# Mutating a minibinder against a Fis family transcriptional regulator

The target was a Fis family transcriptional regulator from a Deltaproteobacteria bacterium.

Target sequence: MGHRSFACALIVVAACGTDPSGPGGGDDDDNPGAGEPAELMGITGAHNAVRADVDVEGMTWNTALAALATGFIADCAFEHSSSNERMGVAGFDYIGENLFSSGGFQPTGAQVTDAWASEKADYDYDSNSCNGVCGHYTQIVWRDSTDLGCAVKECNGGYIVSCEYGPGGNFNGQRPY

Starting binder sequence: GFVITRDDAPPSEKEFENNSLADLEEMLDYLKKMKKSGGSKGFIKEAIKLAEKYIEKRRKEEGR

Folding the sequences together gives this model.
Amino acid sequence: MGHRSFACALIVVAACGTDPSGPGGGDDDDNPGAGEPAELMGITGAHNAVRADVDVEGMTWNTALAALATGFIADCAFEHSSSNERMGVAGFDYIGENLFSSGGFQPTGAQVTDAWASEKADYDYDSNSCNGVCGHYTQIVWRDSTDLGCAVKECNGGYIVSCEYGPGGNFNGQRPY
Amino acid sequence: GFVITRDDAPPSEKEFENNSLADLEEMLDYLKKMKKSGGSKGFIKEAIKLAEKYIEKRRKEEGR
């Protein structure tokens, strides 16, 4: 039996309210990035800003997806996890994945997101085609993706970041929105 | 500093083309370390080729 949550409409007032003690008290769906590691703080918000630019609903941080990302980059390999490792796990039939690496600086969540989202300049929505590489951008704005989780690891004197998306996007022949 | 992203496609030339010689040399060193650590052989090999291509191009432009 589905229950509709009407309370979400009354949010603006609380702004800075904390709920220090109630079990299940205070629904935190106003903070979609709750649970982000300090190193990637703001990455959910940055993704959601890119999605808002094209009128797609925001995503929520998912700790199970973040744990998968952590495991996938644990050996410092800069390569996609196998599709088998991303099927039927964390509550999703399929999980999408974006990869980023940097050297000479430790990336912020905003910098990681901006690097991927810059591919929008090469993406043509009307023809659903790409001049080069656009799959990071199209995954970020994939309407049916509802959750993300990411990890960062210092590797070989640089940094590797993986983000996992549930449900995964980028099906051939489909527009992201 | 420098950034490299990865999806299922070959490495993007744009990520190499707009870098200084110093950054490209750091990218090449980093990519060689990645190759030793494992990971996708095809992508890393192509990324190394791109780094080497743009290092040579930058050196000619700077007279080095």
């Amino acid at each position: 039996m589905g229950h509709r949550s009407f309370a979400c409409a009354l949010i603006v007032v609380a702004a800075c309210g904390t709920d220090p003690s109630g079990p299940g008290g205070g629904d935190d769906d106003d903070n979609p990035g709750a649970g982000e590691p300090a190193e990637l703080m703001g990455i959910t918000g940055a993704h959601n800003a890119v999605r808002a630019d094209v009128d797609v609903e925001g995503m929520t941080w998912n700790t199970a997806l973040a744990a998968l990302a952590t495991g996938f980059i644990a050996d410092c390999a800069f390569e996609h996890s196998s599709s088998n490792e991303r099927m039927g796990v964390a509550g999703f039939d399929y999980i999408g994945e974006n990869l980023f690496s940097s050297g000479g600086f430790q990336p912020t969540g905003a910098q990681v997101t901006d690097a991927w989202a810059s591919e929008k300049a090469d993406y043509d929505y009307d023809s659903n085609s790409c001049n080069g590489v656009c799959g990071h951008y199209t995954q970020i704005v994939w309407r049916d993706s509802t959750d993300l989780g990411c990890a960062v690891k210092e590797c070989n004197g640089g940094y590797i970041v993986s983000c996992e998306y549930g449900p995964g996007g980028n099906f051939n022949g489909q527009r992201p929105y | 500093g420098f950034v490299i992203t990865r999806d299922d496609a070959p490495p993007s030339e744009k990520e190499f083309e707009n870098n200084s010689l110093a950054d490209l040399e750091e990218m090449l060193d980093y990519l060689k370390k990645m190759k030793k650590s494992g990971g996708s052989k095809g992508f890393i090999k192509e990324a190394i080729k791109l780094a080497e291509k743009y290092i040579e191009k930058r050196r000619k432009e700077e007279g080095r």

Every structure, gain, loss and tie described here was computed rather than measured.

## Round 1: V3E and D8L

Binder V3, in the first strand, rested against target F100 and F105, while binder D8, in the following loop, grazed target H80. The double mutant was predicted to underperform the starting sequence by a wide margin.

It could not be placed reliably on the target. Putting a charge against aromatic rings is a plausible cause, although D8L may have contributed.

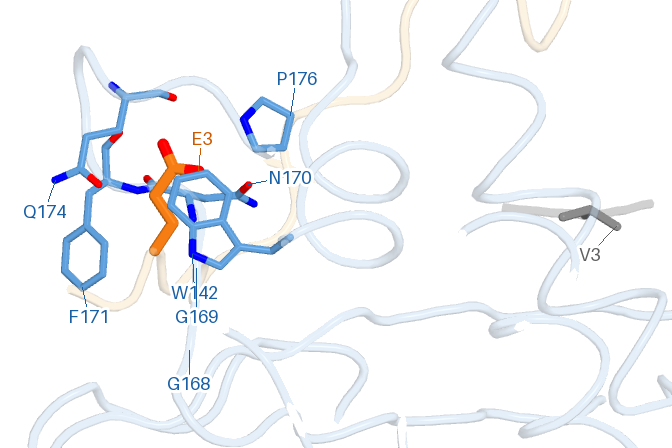
V3E overlaid on the earlier pose, with target W142, N170, F171 and P176 drawn; the old side chain is gray, the new one orange and target residues blue. Each close-up shows one of several predicted models, with close polar atoms joined by dashes; the text follows the consensus of the predictions, so the two can differ.

## Round 2: Y30F and S37Q

In the binder's second helix, Y30 hydrogen-bonded to target S101 and lay against N156 and G158, while binder S37 hydrogen-bonded to target N156. The variant's predicted affinity sank below that of the parent sequence, which was still the starting design.

No dependable binding geometry emerged. Phenylalanine lacks tyrosine's hydroxyl and glutamine is longer than serine, so either mutation could have disrupted a hydrogen bond.

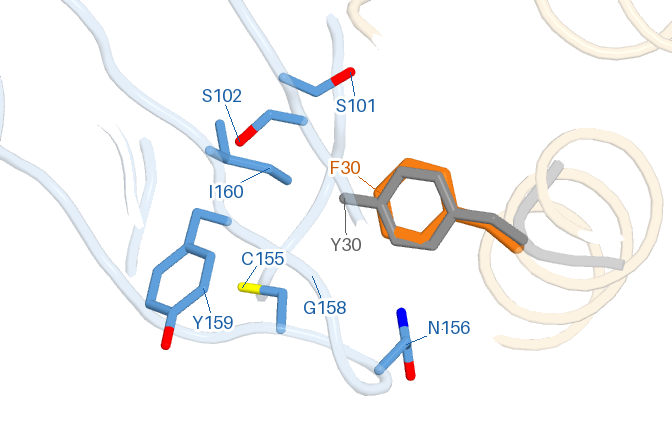
Y30F with target S101, N156, G158 and I160.

## Round 3: Y30W

Binder Y30, the neighbour of target S101, N156 and G158, was next changed alone to tryptophan. Y30W was predicted to favor complex formation, and it entered the parent sequence.

W30 packed against the same target residues, reached I160 and hydrogen-bonded to the backbone of C155. Binder I4 and E26 gained hydrogen bonds to target S101 and G104, respectively, and binder M34 traded target F78 for N156. The indole probably suited this site because it offers a larger ring surface while retaining a hydrogen-bond donor, which phenylalanine lacks.

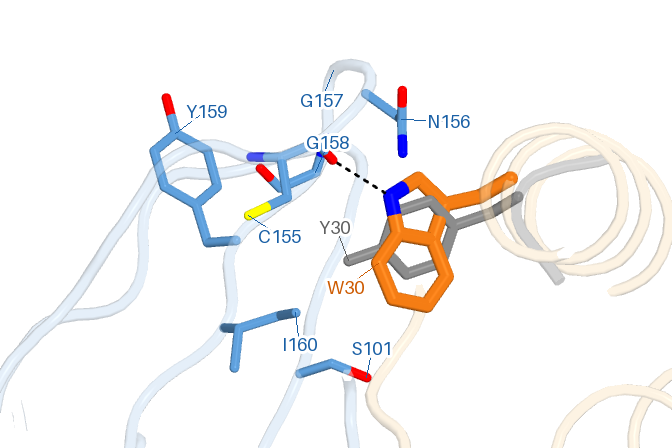
Y30W with target S101, C155, N156, G158 and I160.

## Round 4: G1Y

The binder's N-terminal glycine only brushed target G103, G104 and F105. Of the parent sequence and the G1Y variant, the better predicted binder was the parent, by far.

Y1 settled against target G104 and F105, while binder S40 lost its packing and hydrogen bond with target F78 and touched E79 instead. A bulky terminus may have disturbed the fit elsewhere, though the contacts do not fully explain so large a loss.

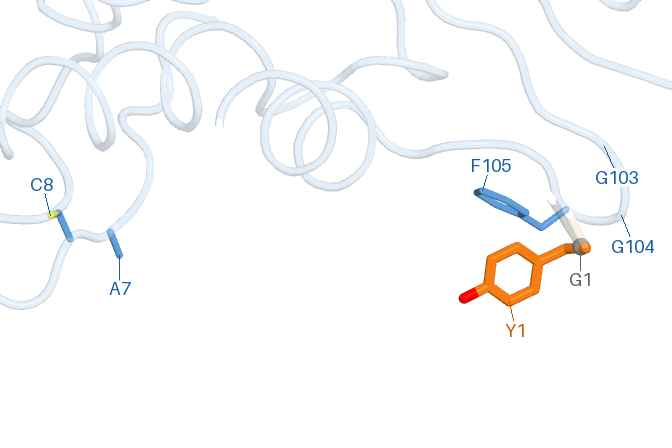
G1Y with target G103, G104 and F105.

## Round 5: F2W and G39S

Binder F2, in the strand, lay over target S102 and G103 and shared a backbone hydrogen bond with G103. Binder G39, in a loop, skimmed target A77. Modelled binding after these mutations was better than that of the parent sequence, and both were carried forward.

W2 kept the old contacts and extended to target S101, whereas S39 had no consistent partner. Binder W30 gained target F78 as binder S40 stopped packing there; binder D7 moved from target V133 to H136, and E26 lost its hydrogen bond. A broader ring covering small target residues may explain the gain, but F2W was never tested alone.

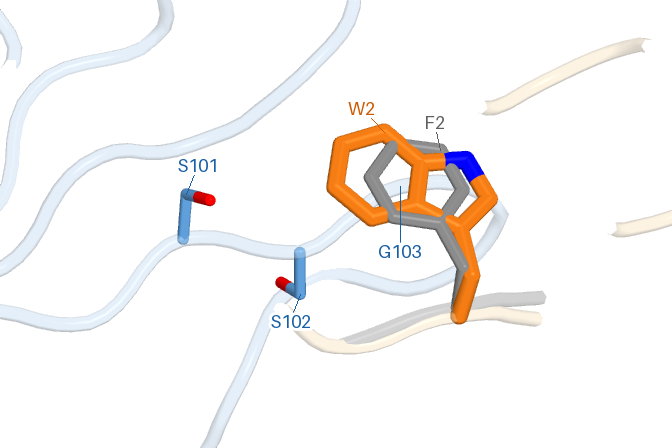
F2W with target S101, S102 and G103.

## Round 6: K14E and K36L

Binder K14, in the first helix, formed a salt bridge with target D122, while binder K36, in the second, made no lasting target contact. In the calculations, the variant underperformed the parent sequence and was dropped.

Neither new residue engaged the target. E14 may have been repelled by the like charge of target D122, or leucine may have suited binder position 36 poorly.

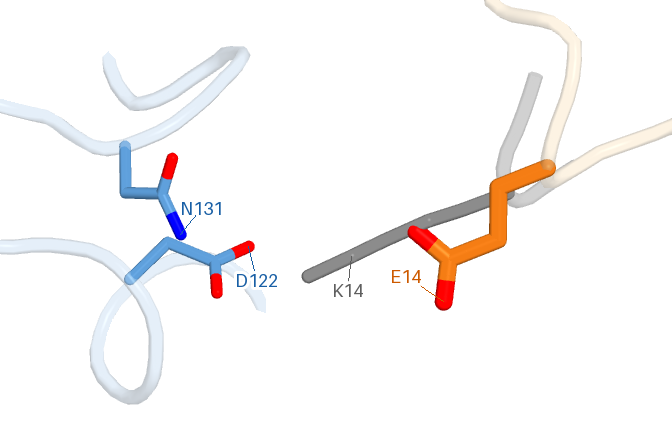
K14E with target D122 and N131.

## Round 7: G1E and R6K

Binder G1 lightly touched target G103 through F105. The strand residue R6 packed against target F78, E79 and L99 and hydrogen-bonded to the F78 backbone, while its own backbone bonded to target H80, L99 and H136. The variant's expected affinity fell far below that of the parent sequence.

E1 leaned on target G104 and F105. K6 preserved arginine's contacts except the hydrogen bond to F78, perhaps for lack of reach. Since replacing G1 had already been costly alone, R6K could not be singled out.

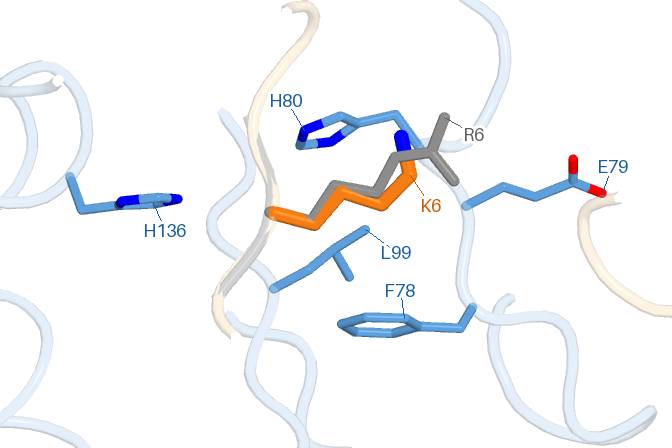
R6K with target F78, E79, H80, L99 and H136.

## Round 8: D7L and A9L

In the loop after the strand, binder D7 rested on target H136 and binder A9 grazed target V133. The mutations were predicted to leave complex formation essentially unaffected, and neither was kept.

L7 contacted target F78, E79, H80 and L99, while L9 found no regular partner. Binder T5 and R6 picked up target H136 and V133, respectively, but R6 lost its packing and hydrogen bond with F78, and binder I4 lost a bond to target S101. Gains and losses may have cancelled.

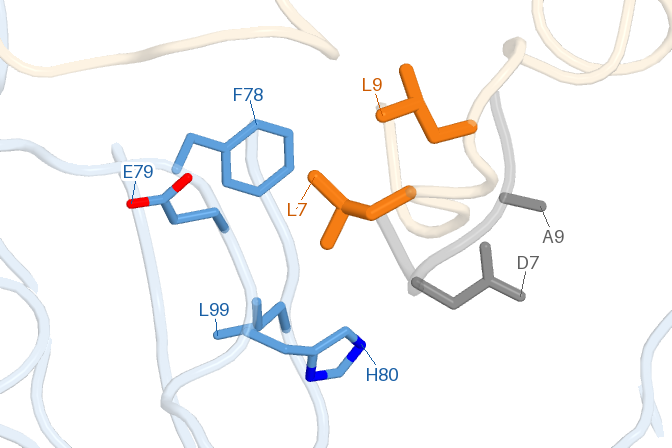
D7L and A9L, with the earlier binder overlaid on the new pose, beside target F78, E79, H80 and L99.

## Round 9: M34Q and F43P

Binder M34, in the second helix, touched target N156, and binder F43, in the third, packed against target F78. Between parent sequence and variant, the predictions strongly preferred the parent.

Q34 hydrogen-bonded to target N156 and the C76 backbone, but P43 made no sustained contact. Proline was the likelier culprit, because it removed an aromatic partner for target F78 and lacks the backbone NH used in helical hydrogen bonding.

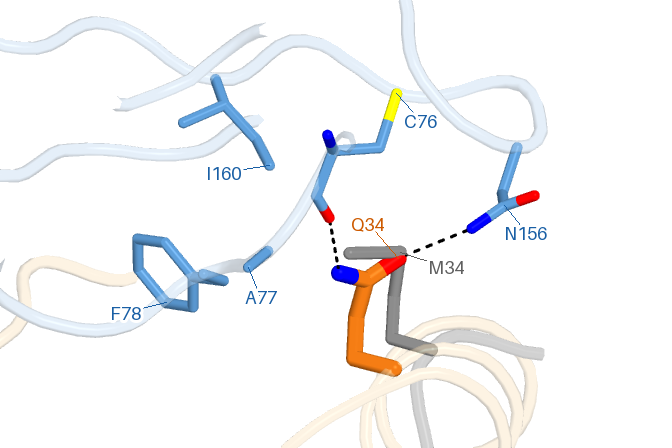
M34Q with target C76, F78 and N156.

## Round 10: K14S

Binder K14, the salt-bridge partner of target D122, was changed alone to serine. Predicted binding was on par with that of the parent sequence, which was retained.

S14 had no persistent target contact, so the salt bridge appeared dispensable, as solvent-exposed ion pairs often are. The loss in round 6 therefore more likely came from the added negative charge or from K36L.

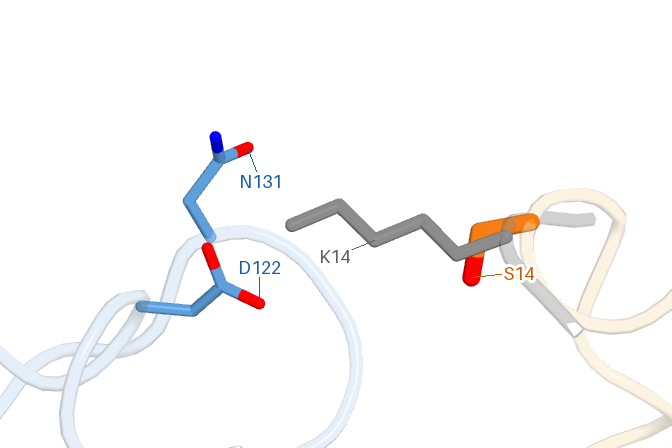
K14S with target D122 and N131.

## Round 11: V3L and F43A

Binder V3 sat against target F100 and F105, and binder F43 against target F78. The variant was computed to perform far worse than the parent sequence.

L3 added contacts with target S102 and A115, while A43 scarcely reached F78 and binder I44 packed there instead. Binder I4 and R6 lost hydrogen bonds to target S101 and F78, respectively. Leucine may have nudged the strand out of place, or alanine may have left F78 poorly covered.

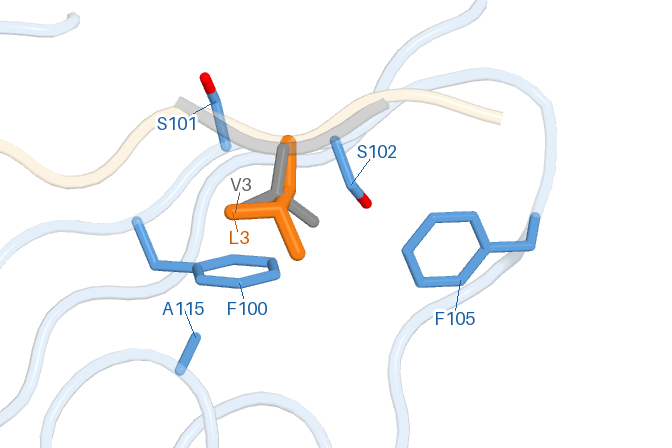
V3L with target F100, S102, F105 and A115.

## Round 12: D8S and F43M

Binder D8 made glancing contact with target H80, and the ring of binder F43 met target F78. The variant's computed affinity dropped far below that of the parent sequence.

The S8 backbone hydrogen-bonded to target H80, and M43 still touched F78. However, binder R6 lost its hydrogen bond to F78 and its packing against E79, and binder W30 also lost F78. A flexible methionine may organize this cluster less well than a rigid ring, though D8S could share the blame.

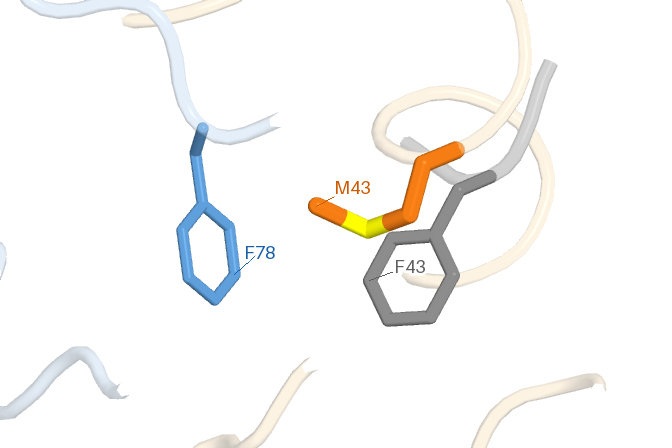
F43M with target F78.

## Round 13: M34E

Binder M34, lying against target N156, became glutamate. In the model, M34E left complex formation about unchanged, so the parent sequence kept methionine.

E34 hydrogen-bonded to target N156 and the F78 backbone, while binder W30 lost touch with target G158. The new bonds may only have repaid the cost of stripping water from a carboxylate. Tolerance of a polar residue here also pointed toward F43P as the problem in round 9.

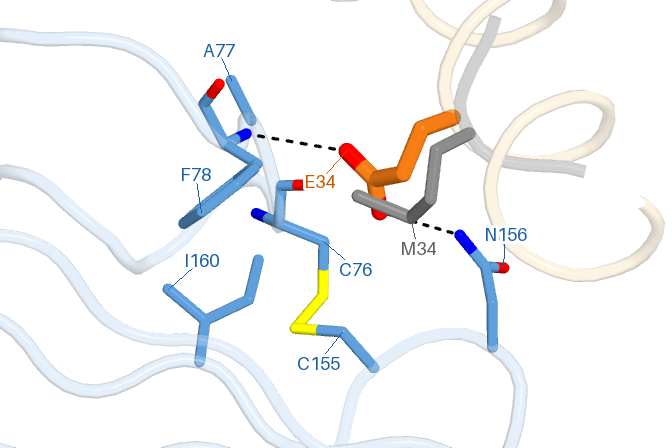
M34E with target C76, F78 and N156.

## Round 14: T5I and D8Y

Binder T5, in the strand, packed against target W116, and binder D8 lay at the edge of target H80. Of the two sequences, the parent was by far the better predicted binder.

I5 touched target F100, W116 and H136, while Y8 packed against H80 and hydrogen-bonded to target R86. Yet the binder shifted, and its I4 lost a hydrogen bond to target S101. The larger side chains possibly gained their contacts at the expense of the strand's alignment.

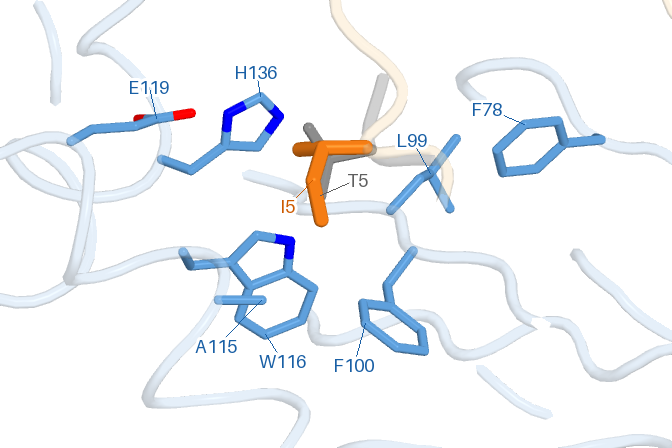
T5I with target F100, W116 and H136.

## Round 15: K14R and I44L

Binder K14 paired with target D122, and binder I44, in the third helix, only just reached target F78. Expected binding after the mutations roughly matched that of the parent sequence, and neither was adopted.

R14 kept the salt bridge and L44 remained peripheral, consistent with conservative mutations that preserved the existing chemistry.

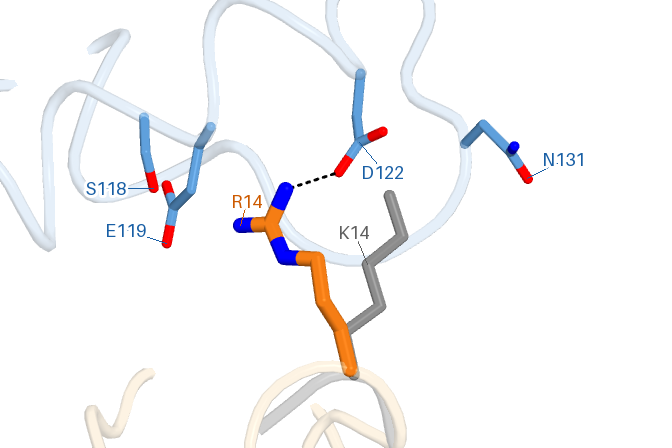
K14R with target E119, D122 and N131.

## Round 16: D8K and A9K

The binder's loop residues D8 and A9 had only faint contact with target H80 and V133, respectively. The double lysine variant was predicted to outperform the parent sequence and replaced it.

K8 remained marginal, but K9 lay against target V133 and hydrogen-bonded to the G132 backbone. Binder D7 moved from target H136 back to V133. Lysine's hydrocarbon stem and amine tip plausibly suited a valine beside a backbone carbonyl, although the charge reversal at position 8 may also have helped.

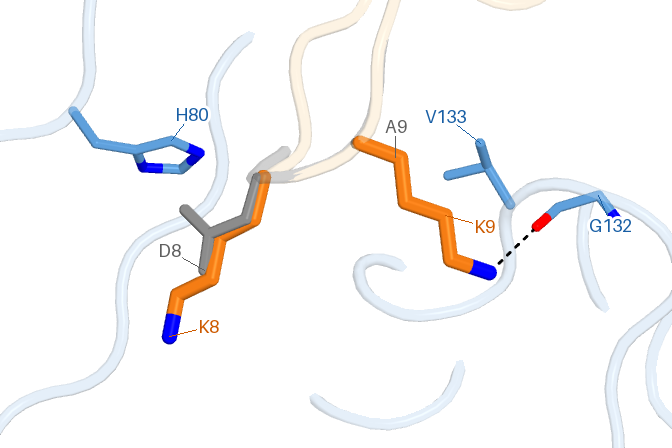
A9K and D8K with target H80, G132 and V133.

## The resulting design

The best design carried F2W, D8K, A9K, Y30W and G39S. It was predicted to bind far better than the starting sequence, with a confidently modelled interface.

Final binder sequence: GWVITRDKKPPSEKEFENNSLADLEEMLDWLKKMKKSGSSKGFIKEAIKLAEKYIEKRRKEEGR

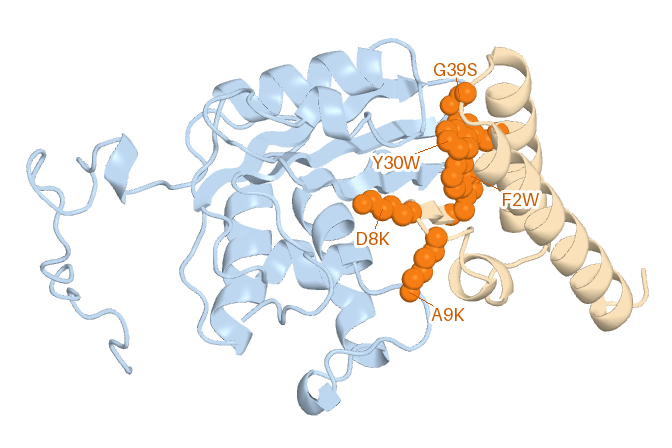
The final complex, with the target pale blue, the binder pale orange and side chains that differ from the start as orange spheres.

## What this target wants from a binder

The predictions favored a binder strand whose positions 2, 4 and 6 paired by backbone hydrogen bonds with target G103, S101 and L99. The preferred strand began after a glycine and had a broad aromatic at position 2, compact V3 and T5 against the target's aromatic rings, and arginine at 6. Bulk at position 1 was costly, as were the double mutants that altered V3 or T5.

Target F78 was surrounded by binder I4, R6, W30 and F43, with binder S39 bonding to its backbone in the final model. Tryptophan at 30, a large ring with a hydrogen-bond donor, was the only mutation to improve predicted binding alone. Phenylalanine at 43 looked worth keeping: every variant without it fared far worse, although each carried a second mutation.

At the periphery, the predictions favored lysines at binder positions 8 and 9 together. Position 34 tolerated glutamate and position 14 tolerated serine or arginine, while an acid at 14 remained suspect. Extra contacts did not reliably improve predicted binding, particularly when they came with lost hydrogen bonds along the strand or around target F78.